# Side-chain edits in a minibinder against a DUF1330 protein

The site on this DUF1330 domain-containing protein from Cytophagales poses a mixed chemical problem. A strand offers backbone groups for pairing, while the neighbouring helices and sheet set aromatic and aliphatic side chains close to amides and positive charges. A binder has to cover the greasy surface while leaving the polar groups with partners.

Target sequence: MLYFTQILFVNEGQEAVFHSFEDRVLPLLQRHRGELLYRVRPLKPAVVATAMGYPYEVHLVTFPTMADFEAYRDDPERLQHMPLKNQSIAKVLLIKGEQLS

Starting minibinder, 74 residues: MLIKAPFNEYLITKEAVDRTAAAVNREVERAAPGEPVRIEIYDLRGELVFSYEYEAAGDITEERMKDILFSMSI

Structure prediction before any mutation:
């Protein structure tokens, strides 16, 4: 079981474009046995300290295998929406982990 | 023509995407108009994370390369 944490930083004023991207691609997770376990938009007071700016959203996503993640990543339907991500995202921190036990 | 580029898939920033896409595009612009181009992207550990063979240099744009680089997350 693989666990992915991503921290998304959105360009100011581009939040609606980012939501449009998410509305189109996040449903594709279950096509590839992926699951969105956690999705939060932290308020500024919830960010105790940062050297990277304020995150817009934090996701915890799981896939059974790396092949399942790669199939999601490379899904042609998902890829057609990447211009929305390109327009709206300032940066993404991605942490790829696996279950230790 | 073979173009190789490193990319940090752990921290994907607009600046890194723009820089990498521009570097790849400069190499693509050196190809003959109908020359096939293979693009390979490597992570910081040296592992191949993307490859594609284009039939002609004109089949790829800088904007498409940015989209590919942004696609390396969720």
């Amino acid at each position: 079981m693989l666990y992915f944490t991503q921290i998304l930083f959105v360009n100011e004023g581009q939040e609606a474009v980012f939501h449009s991207f998410e509305d189109r691609v996040l449903p594709l997770l279950q096509r590839h046995r992926g699951e969105l376990l956690y999705r939060v938009r932290p308020l500024k007071p919830a960010v105790v300290a940062t050297a990277m700016g304020y995150p817009y959203e934090v996701h915890l996503v799981t896939f059974p295998t790396m092949a399942d993640f790669e199939a999601y990543r490379d899904d042609p339907e998902r890829l057609q929406h990447m211009p929305l991500k390109n327009q709206s995202i300032a940066k993404v921190l991605l942490i790829k982990g696996e279950q230790l036990s | 023509m073979l173009i190789k580029a490193p990319f940090n898939e752990y921290l994907i920033t607009k600046e890194a995407v723009d820089r990498t896409a521009a570097a790849v595009n400069r190499e693509v612009e050196r190809a003959a108009p109908g020359e096939p181009v293979r693009i390979e992207i490597y992570d910081l550990r040296g592992e191949l994370v993307f490859s594609y063979e284009y039939e002609a240099a004109g089949d790829i744009t800088e904007e498409r390369m940015k989209d590919i680089l942004f696609s390396m997350s969720i």

All structures here are computed, and every effect on binding is a judgement drawn from a predicted interface, with nothing measured.

In the starting model, binder Tyr10, Ile12 and Lys14 pair through their backbones with target Leu94, Val92 and Ala90. The binder's second helix lies against target Met82, Pro83, Asn86 and Ile89, and its last residue, Ile74, sits among target Phe4, Gln6, Val61, Phe69 and Tyr72. Each mutant is built on and compared with the template, meaning the best design so far.

## Mutant 1

The p.Glu63Gln/p.Lys66Asn/p.Ser71Ile mutant ranks worse than the starting design. All three edits fall in the binder's second helix, where Glu63 hydrogen-bonds to target Asn86, Lys66 grazes the same residue, and Ser71 rests against target Met82 while its backbone bonds to target Arg78. A branched isoleucine may crowd that spot, but the mutant has no reliable placement, so the cause stays open.

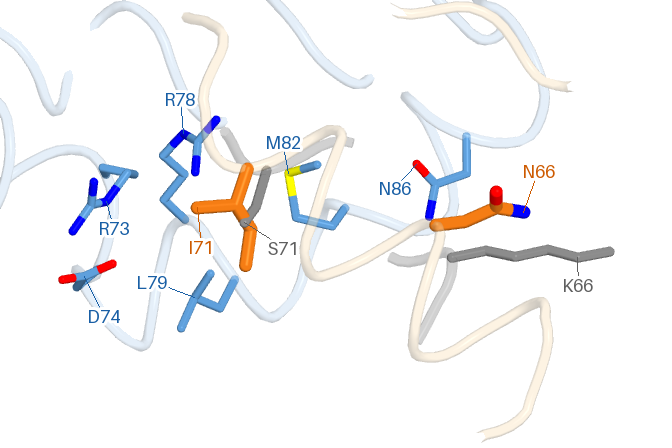
Binder edits p.Ser71Ile/p.Lys66Asn, with old side chains in gray, new ones in orange, and target residues including Arg78, Met82 and Asn86 in blue. Dashes in these pictures mark polar contacts in a single prediction; the discussion ignores those that don't recur across predictions.

## Mutant 2

With p.Leu11Gln/p.Ile12Phe, the modelled interaction gets weaker. In the template's second strand, Leu11 lies against target Leu93 and Ile12 pairs with the backbone of target Val92. Glutamine makes a greasy contact polar and phenylalanine adds bulk beside the pairing. Either could disturb the strand, though the new complex is too uncertain to tell.

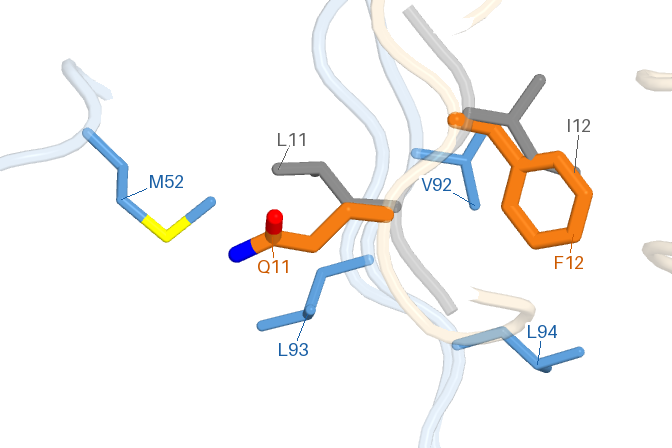
Binder edits p.Ile12Phe/p.Leu11Gln beside target Met52, Val92, Leu93 and Leu94.

## Mutant 3

The combination p.Val49Ser/p.Phe70Met/p.Ile74Glu ranks about level with the template and is not kept. Binder position 49 only skims target Arg73 in either form. Binder Met70 retains phenylalanine's contacts with target Asn86 and Ile89 and adds packing against target Met82 and Lys85.

Binder Glu74 gives up the hydrophobic pocket of target Phe4, Val61, Phe69 and Tyr72, instead hydrogen-bonding to target Gln6 and His59 and touching target Leu26. Binder Leu11 also loses its packing with target Leu93. Gains and losses may cancel, so the tie does not show that each edit is harmless.

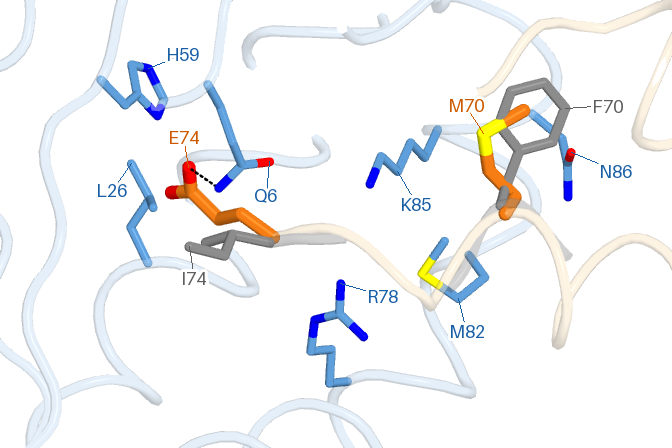
Binder edits p.Ile74Glu/p.Phe70Met with target Gln6, Leu26, His59, Met82 and Lys85.

## Mutant 4

A large predicted loss follows p.Lys14Leu/p.Asp67Val/p.Ser73Trp. In the template, Lys14 makes a backbone bond with target Ala90, Asp67 hydrogen-bonds to target Asn86, and Ser73 in the tail hydrogen-bonds to target Lys85. Valine has no polar side-chain group, and tryptophan is a poor stand-in for a small hydroxyl. Losing those side-chain bonds is a plausible cause, but no dependable arrangement emerges to confirm it.

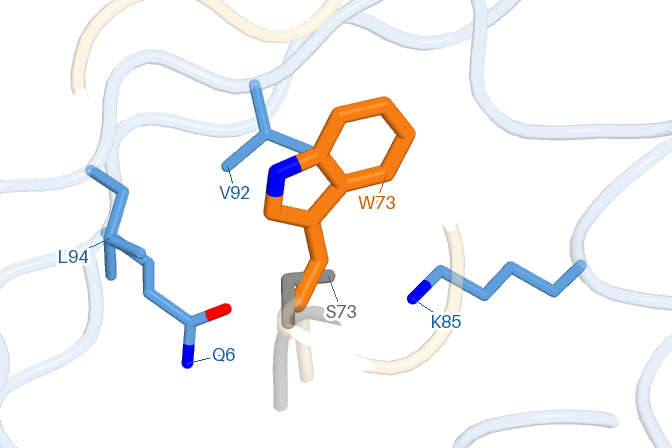
Binder edit p.Ser73Trp near target Gln6, Lys85, Val92 and Leu94.

## Mutant 5

The p.Thr13Ile/p.Ile74Glu mutant ranks far worse. Binder Thr13 normally leans on target Lys91 from the second strand, and binder Ile74 fills the hydrophobic pocket. The mutant cannot be placed with confidence. A carboxylate should suit that pocket poorly, yet mutant 3 carries one without a net loss. Its companion edits may compensate there, or binder Ile13 may add a cost here.

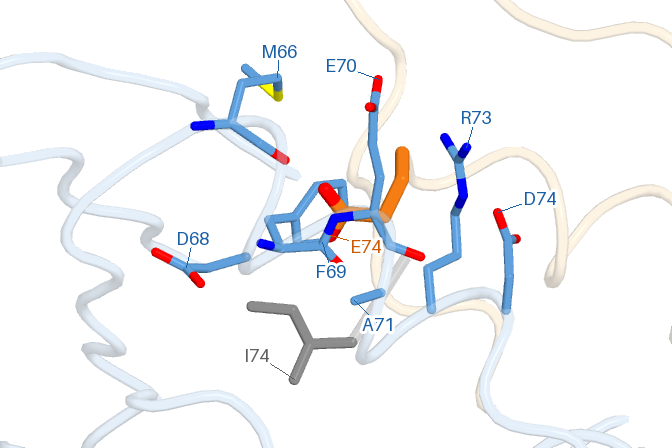
Binder edit p.Ile74Glu, with the mutant laid onto the earlier design's pose, near target Met66, Phe69, Glu70 and Arg73.

## Mutant 6

With p.Asp67Asn/p.Phe70Met/p.Ser71Gly, the modelled interaction gets stronger, and this mutant becomes the template. Binder Asn67 sheds a charge but keeps the packing against target Met82 and Pro83 and the hydrogen bond to target Asn86. Binder Gly71 keeps the backbone bond to target Arg78 and gives up serine's contact with target Met82.

Binder Met70 now spreads across target Met82 and Lys85 as well as Asn86 and Ile89. A flexible thioether chain may follow this helical surface better than a rigid ring, although the three edits share the credit.

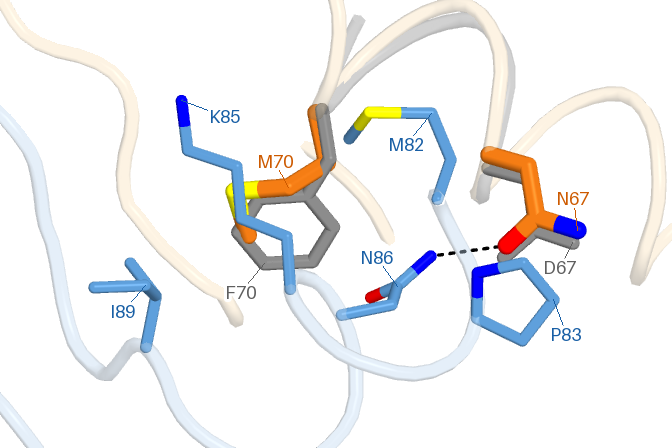
Binder edits p.Phe70Met/p.Asp67Asn against target Met82, Pro83, Lys85, Asn86 and Ile89.

## Mutant 7

The pair p.Phe50Trp/p.Ile74Val gives a predicted gain, and both edits enter the template. Binder position 50, in the fourth strand, only brushes target Arg73 and Asp74 with either ring. The shorter binder Val74 still reaches target Phe4, Val61, Phe69 and Tyr72 but no longer packs against target Gln6. Its backbone bonds to target Tyr72 in place of Lys85, while binder Met70 slips off target Met82. These contacts do not clearly explain the gain.

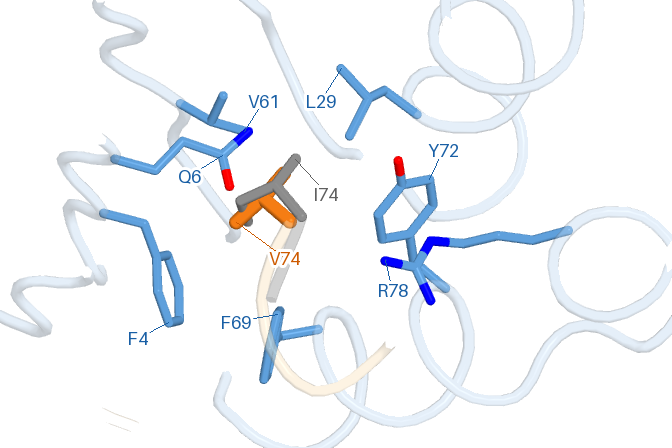
Binder edit p.Ile74Val among target Phe4, Gln6, Val61, Phe69 and Tyr72.

## Mutant 8

The p.Glu9Pro/p.Asn67Tyr/p.Val74Ile mutant ranks better and takes over as the template. In a binder loop, Pro9 replaces a salt bridge to target Lys96 with a faint contact at target Leu94. Binder Tyr67 trades the hydrogen bond to target Asn86 for packing across target Met82, Pro83 and Asn86, and the restored Ile74 again presses on target Gln6.

Elsewhere, binder Tyr10 settles against target Leu94, binder Met72 meets target Arg73, and binder Ser73 hydrogen-bonds to target Gln6. The backbone bond from binder Lys14 to target Ala90 goes. A closer overall fit may outweigh the lost polar contacts, but no single edit is isolated.

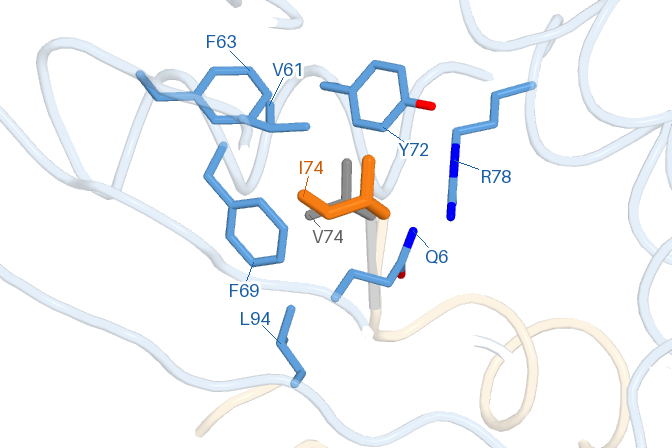
Binder edit p.Val74Ile among target Gln6, Val61, Phe63, Phe69 and Tyr72.

## Mutant 9

The modelled interaction gets much weaker with p.Trp50Tyr/p.Ser73Trp. Binder position 50 stays at the fringe of target Arg73 and Asp74. Binder Trp73 gains packing with target Phe4, Phe69 and Leu94 but forfeits serine's hydrogen bonds to target Gln6 and Lys85, and binder Met72 leaves target Arg73. The extra hydrophobic contact seems not to repay the lost polar partners, a reading that also fits mutant 4.

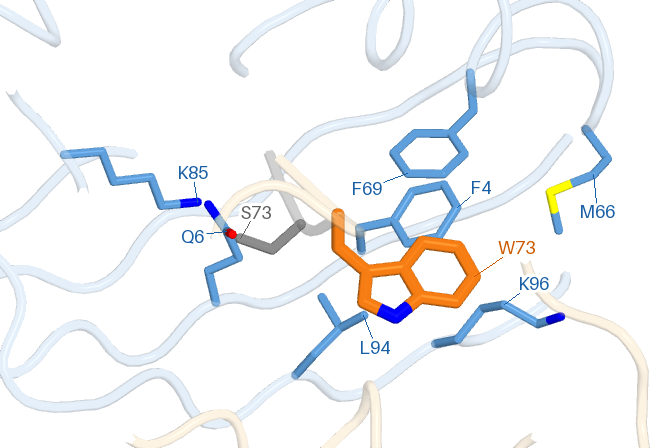
Binder edit p.Ser73Trp with target Phe4, Gln6, Phe69, Lys85 and Leu94.

## Mutant 10

For p.Ile12Arg/p.Ser73Val/p.Ile74Pro, the result is a large predicted loss. Binder Arg12 keeps the pairing with target Val92 but brings a positive charge close to target Lys85. Binder Val73 touches target Phe69 and Leu94 and has no hydroxyl to offer target Gln6 or Lys85. Binder Pro74 only skirts the pocket and lacks isoleucine's backbone bonds, while binder Met70 loosens from target Lys85 and Asn86. Repulsion and a displaced tail may both contribute.

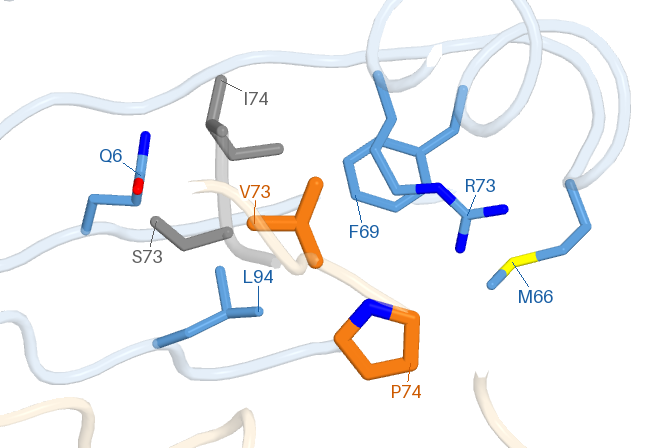
Binder edits p.Ile74Pro/p.Ser73Val, with the old binder laid onto the new pose, near target Gln6, Phe69, Arg73 and Leu94.

## Mutant 11

The p.Ile12Val/p.Tyr67Ala/p.Ile74Glu mutant ranks far below the template. Binder Val12 preserves the strand pairing, but binder Ala67 reaches only target Met82, losing Pro83 and Asn86. Binder Glu74 still touches target Gln6 and Tyr72 while abandoning target Phe4, Val61 and Phe69, and the bond from binder Ser73 to target Gln6 disappears. Thinner packing at both helix and pocket is the likely cost, despite new backbone bonds to target Lys85 and Ala90.

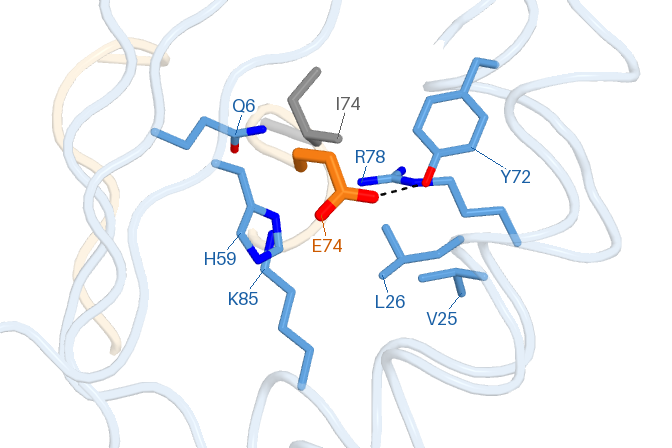
Binder edit p.Ile74Glu with target Gln6, His59, Tyr72, Arg78 and Lys85.

## Mutant 12

Together, p.Tyr10Lys/p.Ser73Leu weaken the modelled interaction sharply. The template's Tyr10 both pairs with and lies against target Leu94, and its Ser73 bonds to target Gln6 and Lys85. The mutant's position on the target is unresolved. Leucine cannot make the hydroxyl's bonds, in line with the earlier replacements of binder Ser73, though exchanging the ring for lysine may matter too.

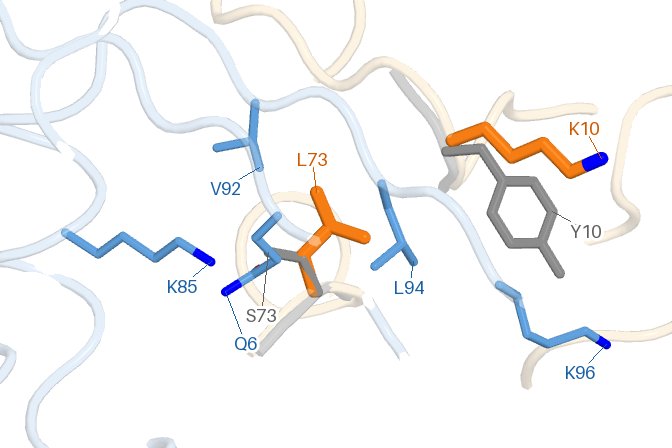
Binder edits p.Ser73Leu/p.Tyr10Lys near target Gln6, Lys85, Leu94 and Lys96.

## Mutant 13

The ranking is essentially unchanged by p.Tyr67Asn/p.Met72Phe, so the template stays. Binder Asn67 still covers target Met82 and Pro83, and it hydrogen-bonds to target Asn86 where tyrosine packs. Binder Phe72 makes only glancing contact with target Arg73, and binder Lys14 regains its bond to target Ala90. Asparagine and tyrosine appear to be comparable ways of meeting this patch.

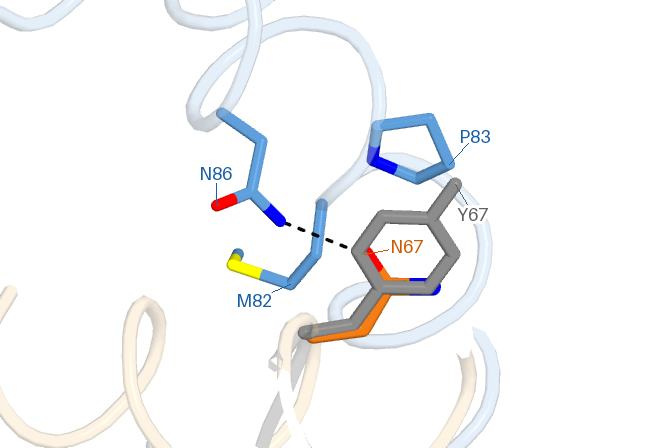
Binder edit p.Tyr67Asn against target Met82, Pro83 and Asn86.

## Mutant 14

A steep predicted loss comes with p.Leu11Pro/p.Ile74Val. Binder Leu11 only lightly contacts target Met52, Val92 and Leu93, but it sits between two residues that pair with the target's strand. Proline restricts the backbone and lacks an amide hydrogen, so it could distort that pairing. Since binder Val74 fits the pocket in mutant 7, proline is the likelier cause, although there is no trustworthy model of this complex.

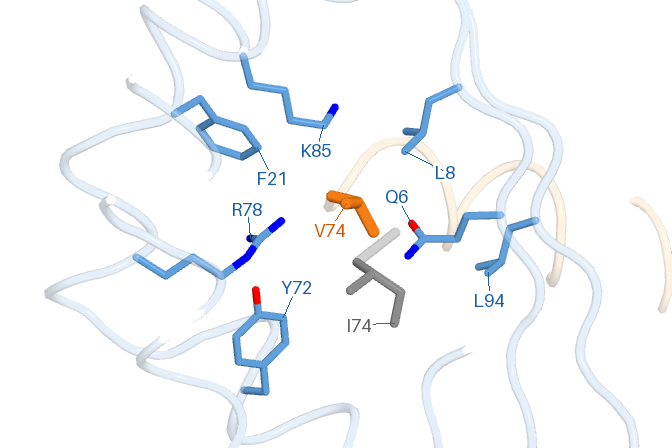
Binder edit p.Ile74Val with target Gln6, Leu8, Phe21, Tyr72 and Arg78.

## Mutant 15

The p.Leu11Ile/p.Ile12Glu/p.Lys14Thr mutant ranks much worse. Locally the contacts look favourable: binder Ile11 rests on target Leu93, binder Glu12 keeps its pairing and forms a salt bridge with target Lys85, and binder position 14 stays peripheral. Farther away, binder Tyr67, Met70 and Ser73 lose contacts with target Asn86, Ile89 and Gln6, respectively. The new salt bridge may come at the expense of how the helix and tail sit.

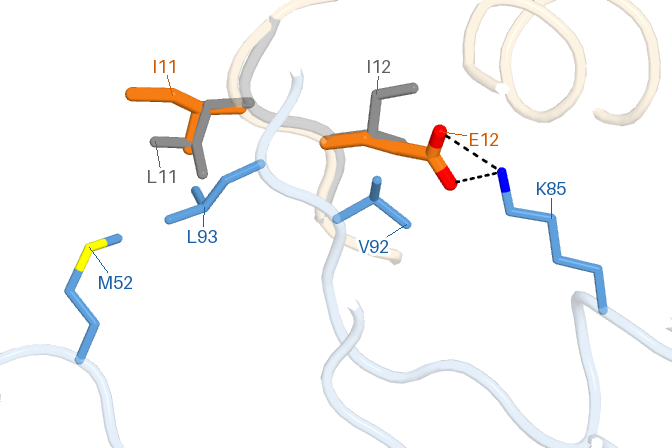
Binder edits p.Ile12Glu/p.Leu11Ile beside target Met52, Lys85, Val92 and Leu93.

## Mutant 16

With p.Tyr10Ile/p.Leu11Phe/p.Gly71Asp, the modelled interaction becomes far weaker. Two edits reshape the binder segment running along target Leu93 and Leu94. The third adds a charged side chain where the backbone of binder Gly71 bonds to target Arg78. Crowding there would agree with mutant 1, but without a reliable placement neither region can be singled out.

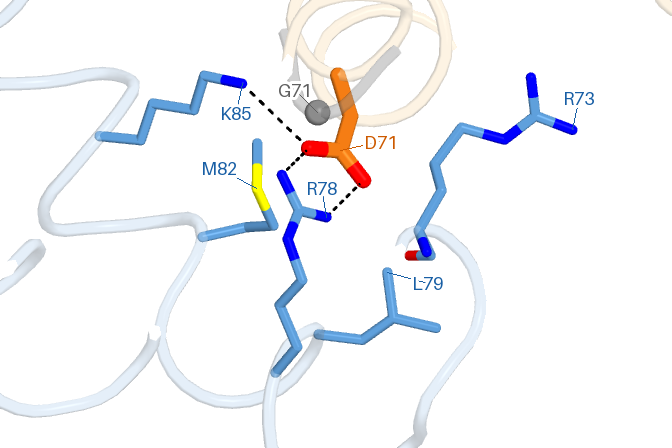
Binder edit p.Gly71Asp near target Arg73, Arg78, Leu79, Met82 and Lys85.

## Mutant 17

The pair p.Ile41Val/p.Met72Phe brings no appreciable predicted change and is not carried forward. Binder position 41, in the third strand, has no consistent target contact in either form. As in mutant 13, binder Phe72 exchanges packing against target Arg73 for light contacts with target Phe69, Arg73 and Leu94, and binder Lys14 again bonds to target Ala90. Methionine's contact therefore seems dispensable.

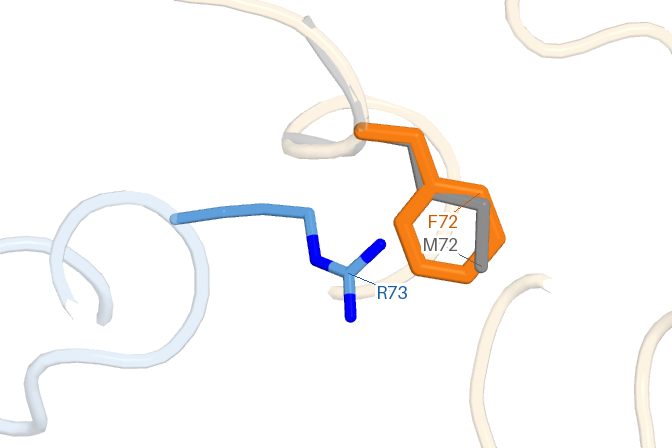
Binder edit p.Met72Phe beside target Arg73.

## The best design

Mutant 8 is the overall best and ranks far better than the start, with a confidently predicted interface. Its net edits are p.Glu9Pro/p.Phe50Trp/p.Asp67Tyr/p.Phe70Met/p.Ser71Gly.

Final sequence: MLIKAPFNPYLITKEAVDRTAAAVNREVERAAPGEPVRIEIYDLRGELVWSYEYEAAGDITEERMKYILMGMSI

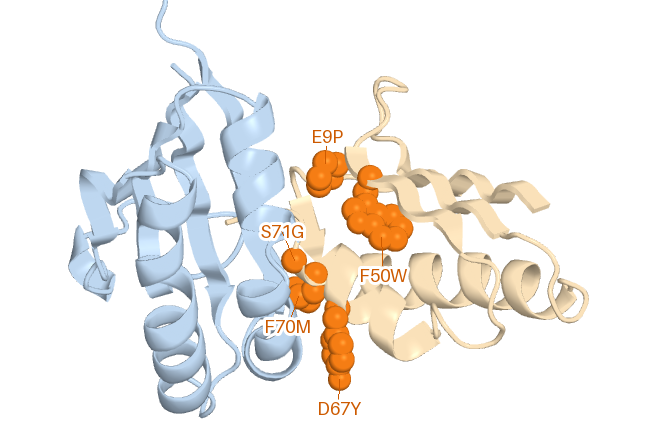
The whole final complex, with the target in pale blue, the binder in pale orange and side chains that differ from the start as orange spheres.

## What this target wants from a binder

The predictions favor a tail that combines a small polar residue with an aliphatic anchor. Binder Ser73 serves target Gln6 and Lys85, and every mutant replacing it with a hydrophobic residue ranks far worse, though always alongside other edits. Binder position 74 suits isoleucine or valine, with the side chain among target Phe4, Val61, Phe69 and Tyr72 and the backbone bonded to target Gln6, Tyr72 and Arg78.

On the binder's second helix, the favored set is tyrosine or asparagine at 67, methionine at 70 and glycine at 71, facing the target surface from Arg78 to Ile89. Binder positions 10 to 13 do best with the uncharged Tyr10, Leu11, Ile12 and Thr13, maintaining backbone pairing with target Val92 and Leu94. Binder positions 41 and 72 appear to tolerate the hydrophobic swaps tried.

The predictions argue against proline at binder position 11 or 74, either charge at 12, and isoleucine or aspartate at 71, all inferred from combined edits. Glutamate at binder position 74 at best breaks even. A new salt bridge or a larger ring is not favored when it costs the existing contacts of the helix and tail.